Researcher: This site mixes oily aromatic rings with charged side chains, so a binder has to cover the rings without burying a charge unpartnered. The target is a WhiB family transcriptional regulator from Scardovia wiggsiae.

Target sequence: MTSFRKTSAVRGKGSSVMAWQEAARCRGLSARRADELFFAERPTRSGTAQAVLFCHQCPVRCECAALGLAYSFEQGIFGGLPFYARKALRVLFYERVEVDHRAFERAAVRDRFVAFRDFIDKDPEVLVEAVVKGREDAHAAQRRRQATQPVQRVSRVPVGESVPMGAQGILF

Starting design, a 68-residue minibinder: MILRFKNLEEYRRFFEKLKRQAEKSGLKVSIDFEPDGSAVVRLSDGDELFFRLRKSRDNPGVIVLRIE

A model of the two together, with the target as the first chain:
Amino acid sequence: MTSFRKTSAVRGKGSSVMAWQEAARCRGLSARRADELFFAERPTRSGTAQAVLFCHQCPVRCECAALGLAYSFEQGIFGGLPFYARKALRVLFYERVEVDHRAFERAAVRDRFVAFRDFIDKDPEVLVEAVVKGREDAHAAQRRRQATQPVQRVSRVPVGESVPMGAQGILF
Amino acid sequence: MILRFKNLEEYRRFFEKLKRQAEKSGLKVSIDFEPDGSAVVRLSDGDELFFRLRKSRDNPGVIVLRIE
């Protein structure tokens, strides 16, 4: 029951961090192509789906997502996940991995990285679950905001200022 | 990973936040910038993070940061 304590290939050097980083699929993208694929000014369902699919084919998507979680980055796309989806992924982690939340959030970044990576690597479909849950959570929060305010028109936009993933384009 | 910054100020703030997160874990952080603006973040536990800076020529104010 101590998946957080599970022995992992922890290294004293940065070579293991460098090794997975070198395998990242996005390393081969030009700045123009990366901008078009991930940061379209007006995301479409098709464009969002292409970005998710691109990262899904990345051999180190699990490590990439884990990095985004371990450092709590609030911008960018890690393992195909924008910030709203990474928030959902963290919730899924705490629901399924038996750790003391307070102790875990104070743990060394390397230990958090390993725990997140091992969680995702065990079932990489959790990356897709995180996008779906993140979309649902944002939609529910929007409804609660509307329900607690006087009548107002709310623009129906993708979630947040990060690259939003359209729910229809990422529901596998 | 892929990140986009509007300007160098946002780019620098990203690294300030990264440094704070690592320091909360008790790590010492050294950030070395290459002449092209790329960064190597060296942590006292031996880990290194590499950030390759690429500037968009079609959008001069856009900075695309990718893991090497």
């Amino acid at each position: 029951m101590t998946s957080f304590r599970k022995t992992s290939a922890v290294r004293g050097k940065g070579s293991s961090v460098m090794a997975w980083q070198e395998a990242a699929r996005c390393r081969g993208l030009s700045a123009r192509r990366a901008d078009e694929l991930f940061f379209a000014e007006r995301p479409t369902r098709s464009g969002t789906a292409q970005a998710v699919l691109f990262c899904h084919q990345c051999p180190v998507r699990c490590e990439c997502a884990a990095l985004g979680l371990a450092y709590s980055f609030e911008q960018g796309i890690f393992g195909g996940l924008p910030f709203y989806a990474r928030k959902a992924l963290r919730v899924l982690f705490y629901e399924r991995v038996e750790v003391d939340h307070r102790a875990f959030e104070r743990a060394a970044v390397r230990d958090r990285f390993v725990a997140f990576r091992d969680f995702i690597d065990k079932d990489p479909e959790v990356l897709v679950e995180a996008v779906v849950k993140g979309r649902e959570d944002a939609h529910a929060a929007q409804r609660r905001r509307q329900a607690t305010q006087p009548v107002q028109r709310v623009s129906r936009v993708p979630v947040g200022e990060s690259v939003p993933m359209g729910a229809q384009g990422i529901l596998f | 990973m892929i990140l986009r910054f509007k300007n160098l100020e946002e780019y620098r703030r990203f690294f300030e936040k990264l440094k704070r997160q690592a320091e909360k874990s008790g790590l010492k952080v050294s950030i070395d910038f290459e002449p092209d603006g790329s960064a190597v973040v060296r942590l006292s536990d031996g880990d290194e993070l590499f950030f390759r800076l690429r500037k968009s020529r079609d959008n001069p104010g856009v900075i695309v940061l990718r893991i090497e």

Modeller: All the structures and binding outcomes we discuss are computed, and none is measured.

Researcher: In the first trial, the binder has asparagine in place of Asp45, a loop residue making a salt bridge and a backbone hydrogen bond with target Arg110. What's the likely effect?

Modeller: Likely a gain in binding, so Asn45 is carried forward in the running best. The hydrogen bond survives, while the salt bridge goes, as does binder Val64's packing on target Ala31. Those contacts don't explain the gain.

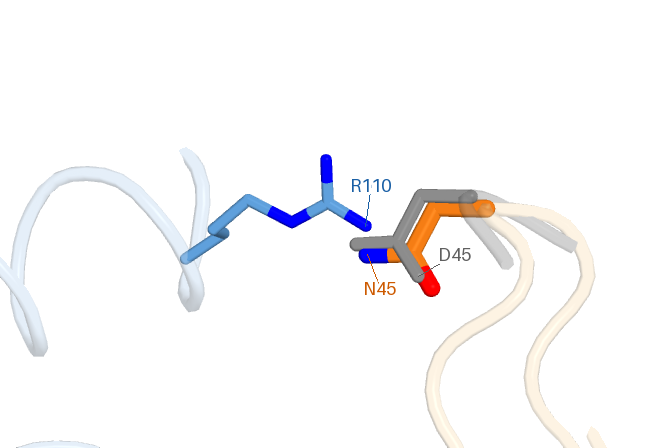
Asparagine in place of Asp45 near Arg110, with the old side chain gray, the new one orange and target residues blue. The close-ups each come from a single predicted structure, whose polar contacts are dashed; some don't hold up in repeat predictions, and the text doesn't count them.

Researcher: Next come proline in place of helical Gln21, lysine in place of Leu49 and lysine in place of Val64. Gln21 rests on target Tyr71, Leu49 on target Met18 and Tyr71, and Val64 grazes target Ala31 and Ala34. Does binding improve on the running best?

Modeller: No, predicted binding declines sharply, with no reliable pose. Proline can break a helix and lysine brings charge to oily contacts, but their effects can't be separated.

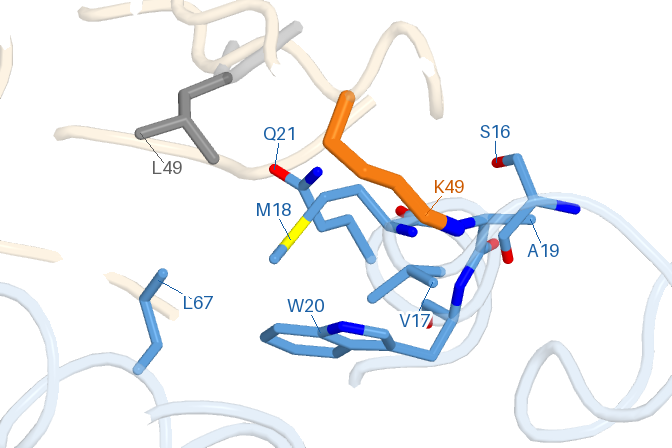
Lysine in place of Leu49, overlaid on the earlier pose, near target Met18, Gln21 and Leu67.

Researcher: Take aspartate in place of Leu3, aspartate in place of Asn45 and glutamate in place of Arg66. On the target, Leu3 covers Gln75, Gly76 and Phe78, Asn45 hydrogen-bonds to Arg110, and Arg66 lies against the like-charged Arg27. Which way does affinity move?

Modeller: Steeply downward in the prediction, leaving no trustworthy placement. Burying an acid against target Phe78 could be costly, though this trial doesn't isolate it.

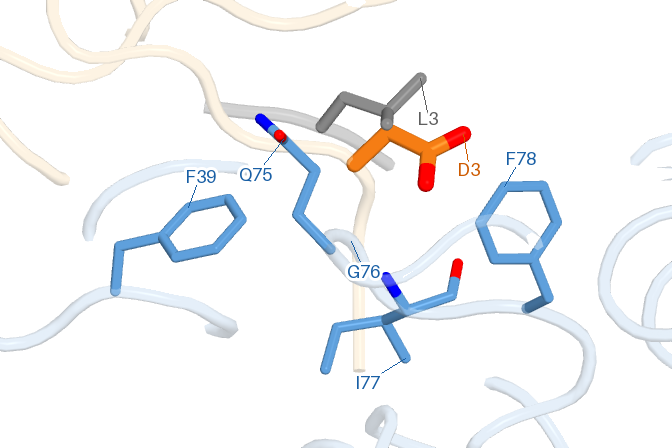
Aspartate in place of Leu3, overlaid on the earlier pose, near target Gln75, Gly76 and Phe78.

Researcher: What about asparagine in place of Leu43, a strand residue lying against target Tyr71?

Modeller: Likely a large loss, and the complex becomes uncertain. A polar amide probably covers that ring poorly, and may also unsettle the binder's fold.

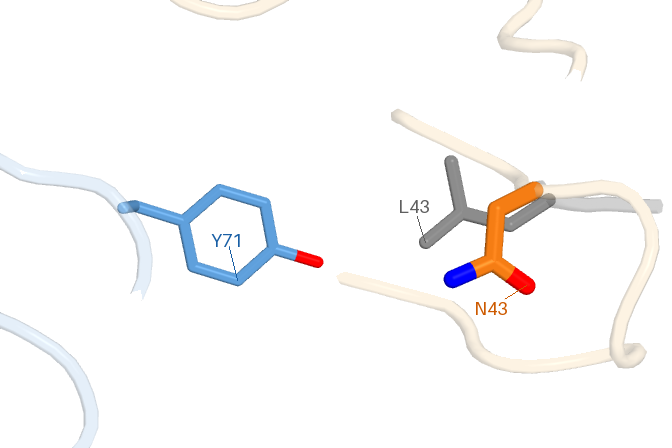
Asparagine in place of Leu43, with target Tyr71.

Researcher: Now aspartate in place of Arg4, phenylalanine in place of Leu18 and tyrosine in place of Glu48. Arg4 pairs with target Asp35, and both packs and hydrogen-bonds with target Phe39. Leu18 meets target Tyr71 and Phe73, and Glu48 makes a backbone hydrogen bond with target Gln21. Is binding better?

Modeller: No, it is predicted to be far weaker, without a dependable pose. Repulsion between the new aspartate and target Asp35 is one possible cause.

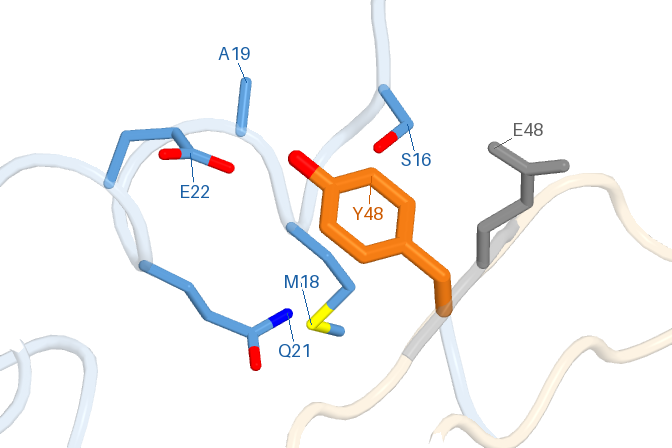
Tyrosine in place of Glu48, with target Met18, Gln21 and Glu22.

Researcher: Which way does affinity move with only tyrosine in place of Glu48, the residue bonded to target Gln21?

Modeller: Downward, as modelled. The backbone bond persists, but binder Leu49 leaves target Met18, and binder Arg57 approaches the like-charged target Arg32. The loss is smaller than before, suggesting that the other edits added harm there.

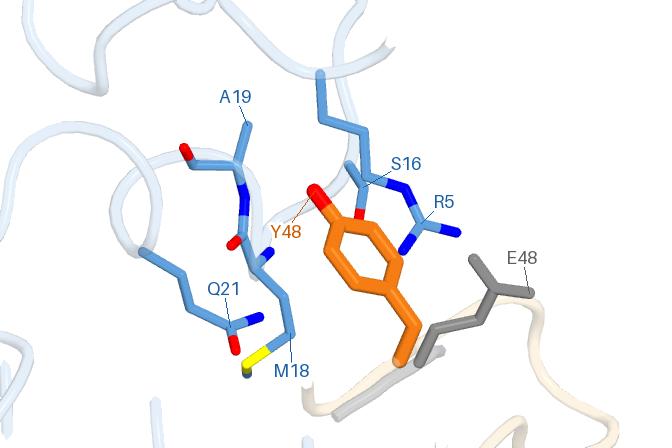
Tyrosine in place of Glu48 alone, near target Ser16, Met18 and Gln21.

Researcher: Consider arginine in place of Leu3, methionine in place of Lys17 and tyrosine in place of Leu18. The leucines cover the target's Phe78 region and its Tyr71 and Phe73 rings, respectively, and Lys17 pairs with target Glu74. What's the likely effect?

Modeller: Likely a large loss, with no credible pose. Methionine cannot keep the salt bridge and both leucine contacts are altered, so the cause stays open.

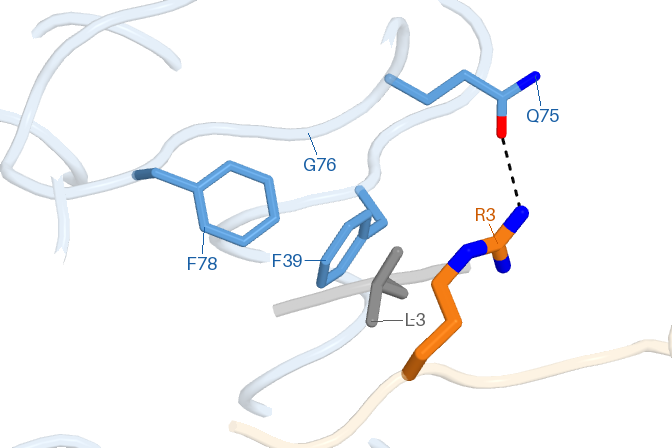
Arginine in place of Leu3, with target Phe39, Gln75, Gly76 and Phe78.

Researcher: Does binding improve with tyrosine in place of Leu49, glutamine in place of Phe50 and phenylalanine in place of Val64? Leu49 sits on target Met18 and Tyr71, while Phe50 skims target Gln21, and Val64 target Ala31 and Ala34.

Modeller: No, computed binding falls heavily and the placement is unresolved. The new rings might crowd the interface, but no edit is tested alone.

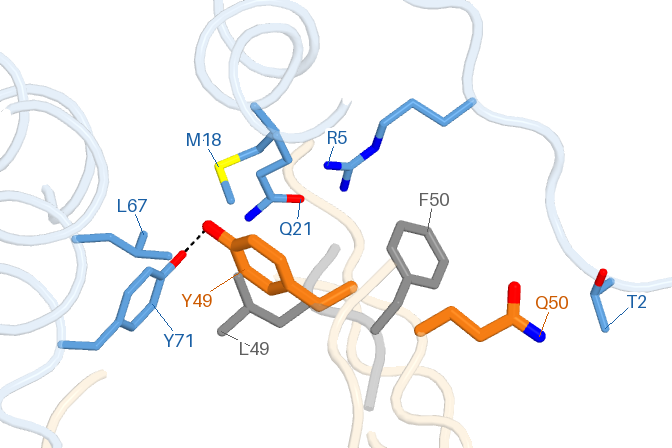
Tyrosine in place of Leu49 and glutamine in place of Phe50, near target Met18, Gln21 and Tyr71.

Researcher: Then threonine in place of Ile2, histidine in place of Phe50 and asparagine in place of Val64. Ile2 nestles against target Cys26, Phe38 and Phe39 and shares a backbone hydrogen bond with target Ile77. The other two make only those glancing contacts. Where does affinity go?

Modeller: Far downward in the prediction, with no convincing complex. All three edits add polarity, and threonine may cover the target's rings poorly.

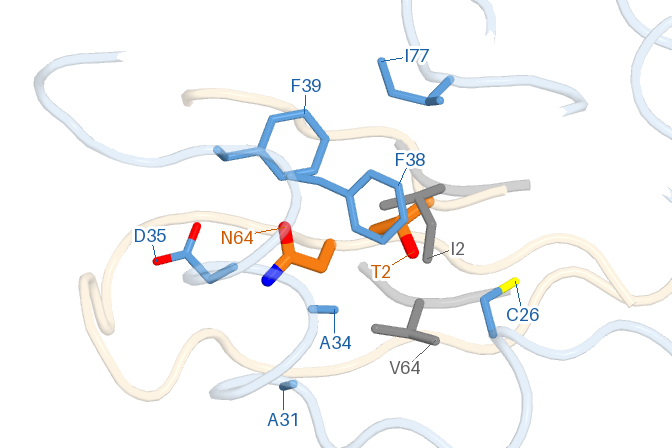
Threonine in place of Ile2 and asparagine in place of Val64, overlaid on the earlier pose, near target Cys26, Ala34, Phe38 and Phe39.

Researcher: What should we expect from isoleucine in place of Arg54, a strand residue just brushing target Ala31?

Modeller: Likely a loss. Isoleucine does pack against that alanine, but the binder shifts and its Arg4 loses the salt bridge to target Asp35. The local gain apparently doesn't repay the rearrangement.

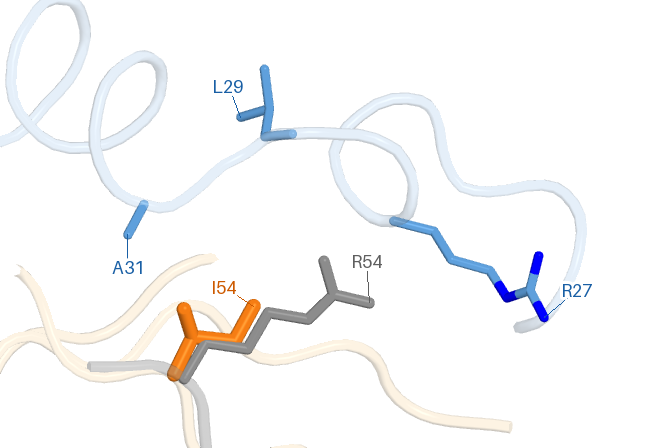
Isoleucine in place of Arg54, with target Arg27, Leu29 and Ala31.

Researcher: Now alanine in place of Phe50, lysine in place of Arg66 and threonine in place of Ile67. Phe50 grazes target Gln21, Ile67 packs against it, and Arg66 adjoins target Arg27. Does this beat the running best?

Modeller: No, modelled binding declines. Ala50 makes a backbone hydrogen bond with target Gln21, and Lys66 bonds to the backbone of target Leu29 and Ser30, while Thr67 makes only faint contact. Lost hydrophobic bulk may outweigh the new bonds.

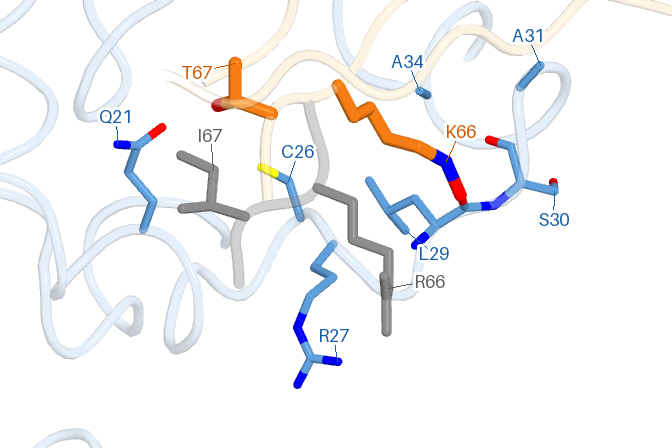
Lysine in place of Arg66 and threonine in place of Ile67, with the old binder overlaid on the new pose, near target Gln21, Arg27, Leu29 and Ser30.

Researcher: Which way does affinity move with methionine in place of Arg4, the partner of target Asp35 and Phe39?

Modeller: Sharply downward, as computed, and no pose is reliable. Methionine keeps a long, flexible chain but lacks arginine's flat, charged, hydrogen-bonding tip, which probably helps seat this strand.

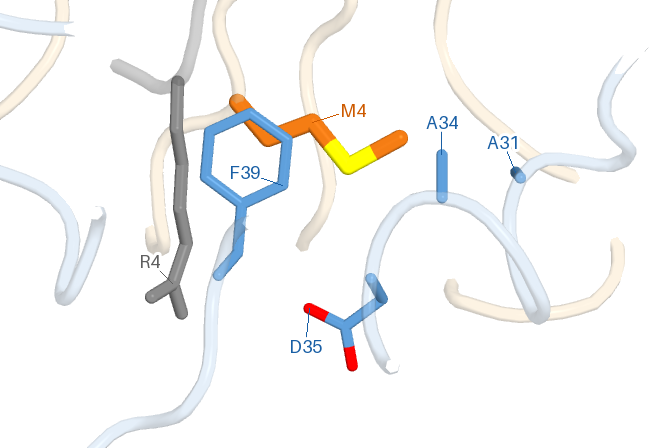
Methionine in place of Arg4, with target Ala34, Asp35 and Phe39.

Researcher: And glutamate in place of Asp47, a strand residue that touches target Met18 and forms a salt bridge with target Arg110?

Modeller: Likely a large loss, with the binder's position in doubt. The charge is unchanged, so the extra methylene may put the carboxylate in the wrong place.

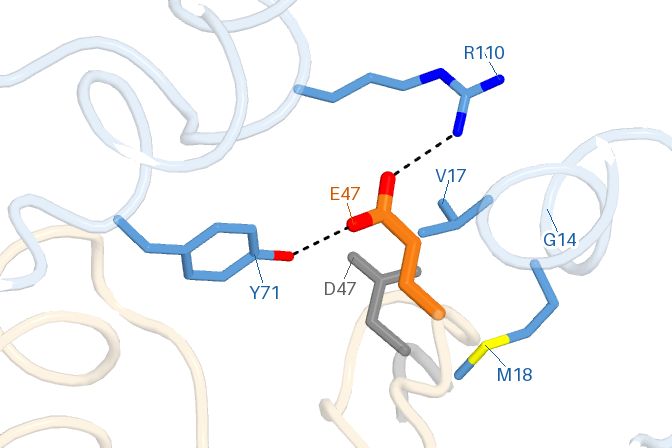
Glutamate in place of Asp47, with target Met18, Tyr71 and Arg110.

Researcher: Is binding improved by leucine in place of Phe5, which lies against target Gln75?

Modeller: No, it is predicted to decline. Leucine hardly reaches that glutamine, and binder Arg4 loses its bridge to target Asp35, although new hydrogen bonds form elsewhere. The broader ring may steady this strand better.

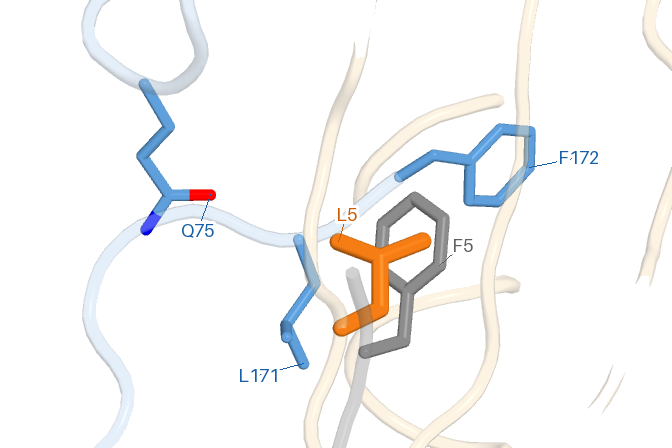
Leucine in place of Phe5, with target Gln75, Leu171 and Phe172.

Researcher: Next are methionine in place of Asp47, aspartate in place of Glu48 and aspartate in place of Glu68. Asp47 meets target Met18 and Arg110, Glu48 bonds to target Gln21, and Glu68 skims target Glu22. Where does affinity go?

Modeller: Downward in the prediction, with a shifted pose. Met47 spreads over target Met18, Tyr71, Arg110 and Phe113, but the salt bridge is gone. Asp48 loses the backbone bond, and Asp68 gains one to target Gln21 while pressing on the like-charged Glu22. The added packing seemingly fails to cover these costs.

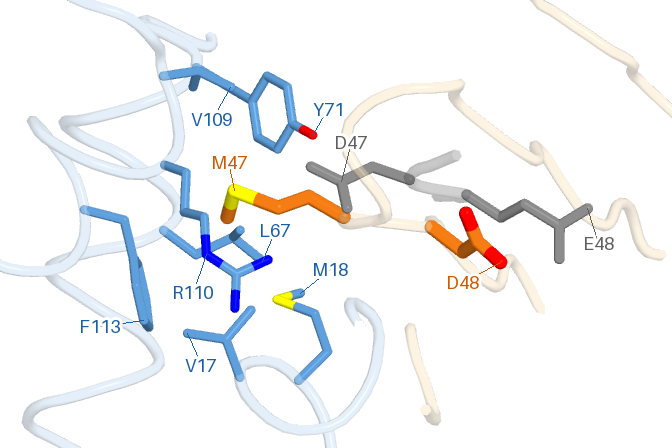
Methionine in place of Asp47 and aspartate in place of Glu48, near target Met18, Tyr71, Arg110 and Phe113.

Researcher: What's the likely effect of tyrosine in place of Leu3, which covers target Gln75, Gly76 and Phe78?

Modeller: Likely a large loss, with no dependable placement. Together with the aspartate and arginine variants, this suggests a snug spot suited to a compact, nonpolar side chain, though only tyrosine is tested alone.

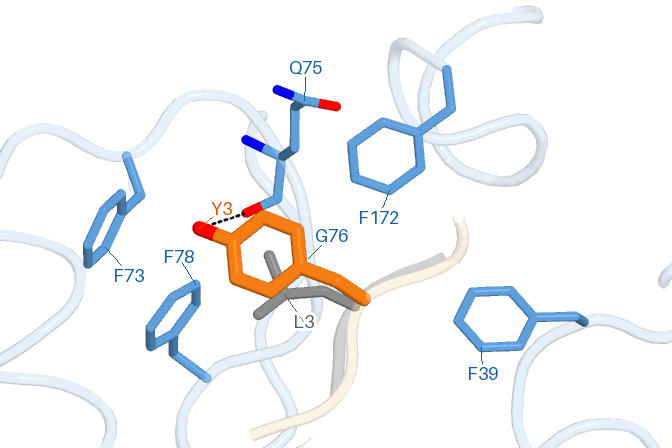
Tyrosine in place of Leu3, with target Phe73, Gln75, Gly76 and Phe78.

Researcher: Take phenylalanine in place of Arg4, leucine in place of Phe5 and glutamate in place of Ala22. On the target, Arg4 holds Asp35 and Phe39, Phe5 meets Gln75, and helical Ala22 grazes Tyr71. Is binding better?

Modeller: No, modelled binding declines. Phe4 packs on target Asp35, Phe38 and Phe39, Leu5 meets target Gln75, and Glu22 hydrogen-bonds to target Tyr71. The binder shifts, and its Ile2 loses target Phe39 and Ile77. Leu5 already fares worse alone, so the other edits are hard to judge.

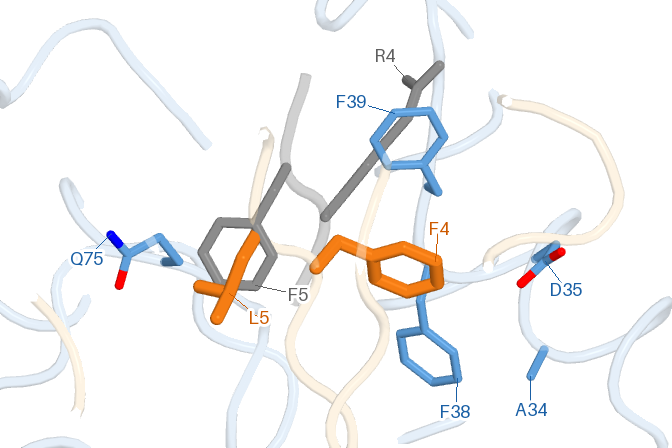
Phenylalanine in place of Arg4 and leucine in place of Phe5, near target Asp35, Phe38, Phe39 and Gln75.

Researcher: Which way does affinity move with glycine in place of Ser25? This helix residue packs on target Ala108 and Val109 and hydrogen-bonds to the latter's backbone.

Modeller: Upward, as predicted, so Gly25 joins Asn45 in the running best. Glycine only brushes target Arg106 and Ala108, so the contacts don't account for the gain. Its backbone freedom might ease the end of the helix.

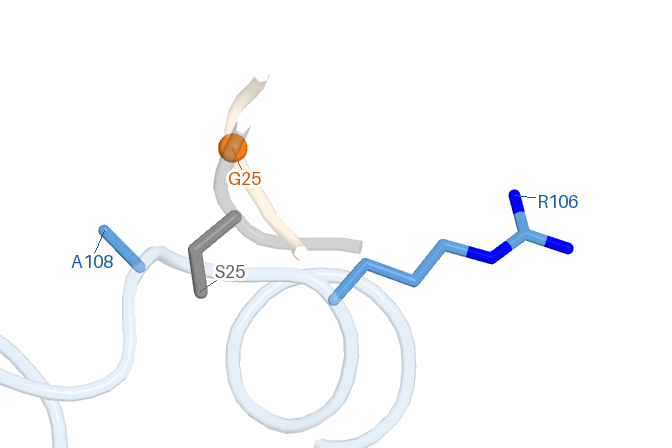
Glycine in place of Ser25, with the old binder overlaid on the new pose, near target Arg106 and Ala108.

Researcher: What about tyrosine in place of Ile2, isoleucine in place of Ala22 and serine in place of Asp58? Ile2 meets target Cys26, Phe38, Phe39 and Ile77, Ala22 grazes target Tyr71 and Val109, and loop residue Asp58 has no stable partner.

Modeller: Likely a gain, and all three are kept. Tyr2 adds target Ala34 to the packing but loses the bond to Ile77. Ile22 settles on target Tyr71, and Ser58 makes a backbone hydrogen bond with target Asp35. The pose shifts, bringing binder Met1 onto target Trp20, Gln21 and Cys64, while binder Asn45 lets go of target Arg110. Fuller hydrophobic cover may help, but no single edit can be credited.

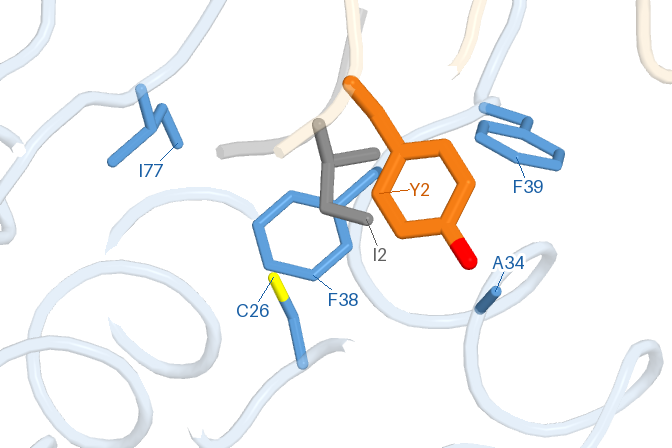
Tyrosine in place of Ile2, with target Cys26, Ala34, Phe38, Phe39 and Ile77.

Researcher: Which design is best overall?

Modeller: That one, carrying Tyr2, Ile22, Gly25, Asn45 and Ser58. It is predicted to bind far better than the start, with a confidently modelled interface.

Final sequence: MYLRFKNLEEYRRFFEKLKRQIEKGGLKVSIDFEPDGSAVVRLSNGDELFFRLRKSRSNPGVIVLRIE

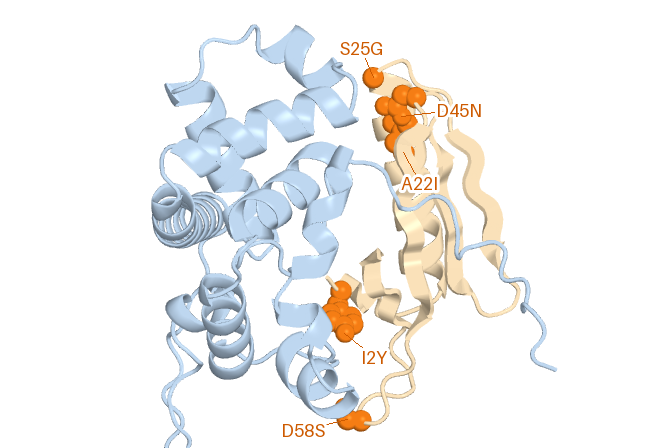
The final complex, with the target pale blue, the binder pale orange and side chains that differ from the start as orange spheres.

Researcher: So what does this target want from a binder?

Modeller: The predictions favor hydrophobic cover for its rings. The binder's first strand supplies Met1 against target Trp20 and Phe78, a large side chain at position 2 against target Phe38 and Phe39, compact Leu3 against target Phe78, and aromatic Phe5 against target Gln75. Binder Leu18, Ile22 and Leu49 gather around target Tyr71, and position 43 prefers leucine to asparagine.

Among polar residues, they favor the binder's short Asp47 paired with target Arg110, and retain Lys17 paired with target Glu74. Binder Arg4 belongs beside target Phe39, even though its bridge to Asp35 is absent from the final pose. Neutral asparagine suits position 45 and glycine suits position 25, despite their sparse contacts.

They argue against charge or extra bulk at position 3, polar replacements for the oily contacts, a longer acid at position 47, and local packing bought by losing established contacts elsewhere.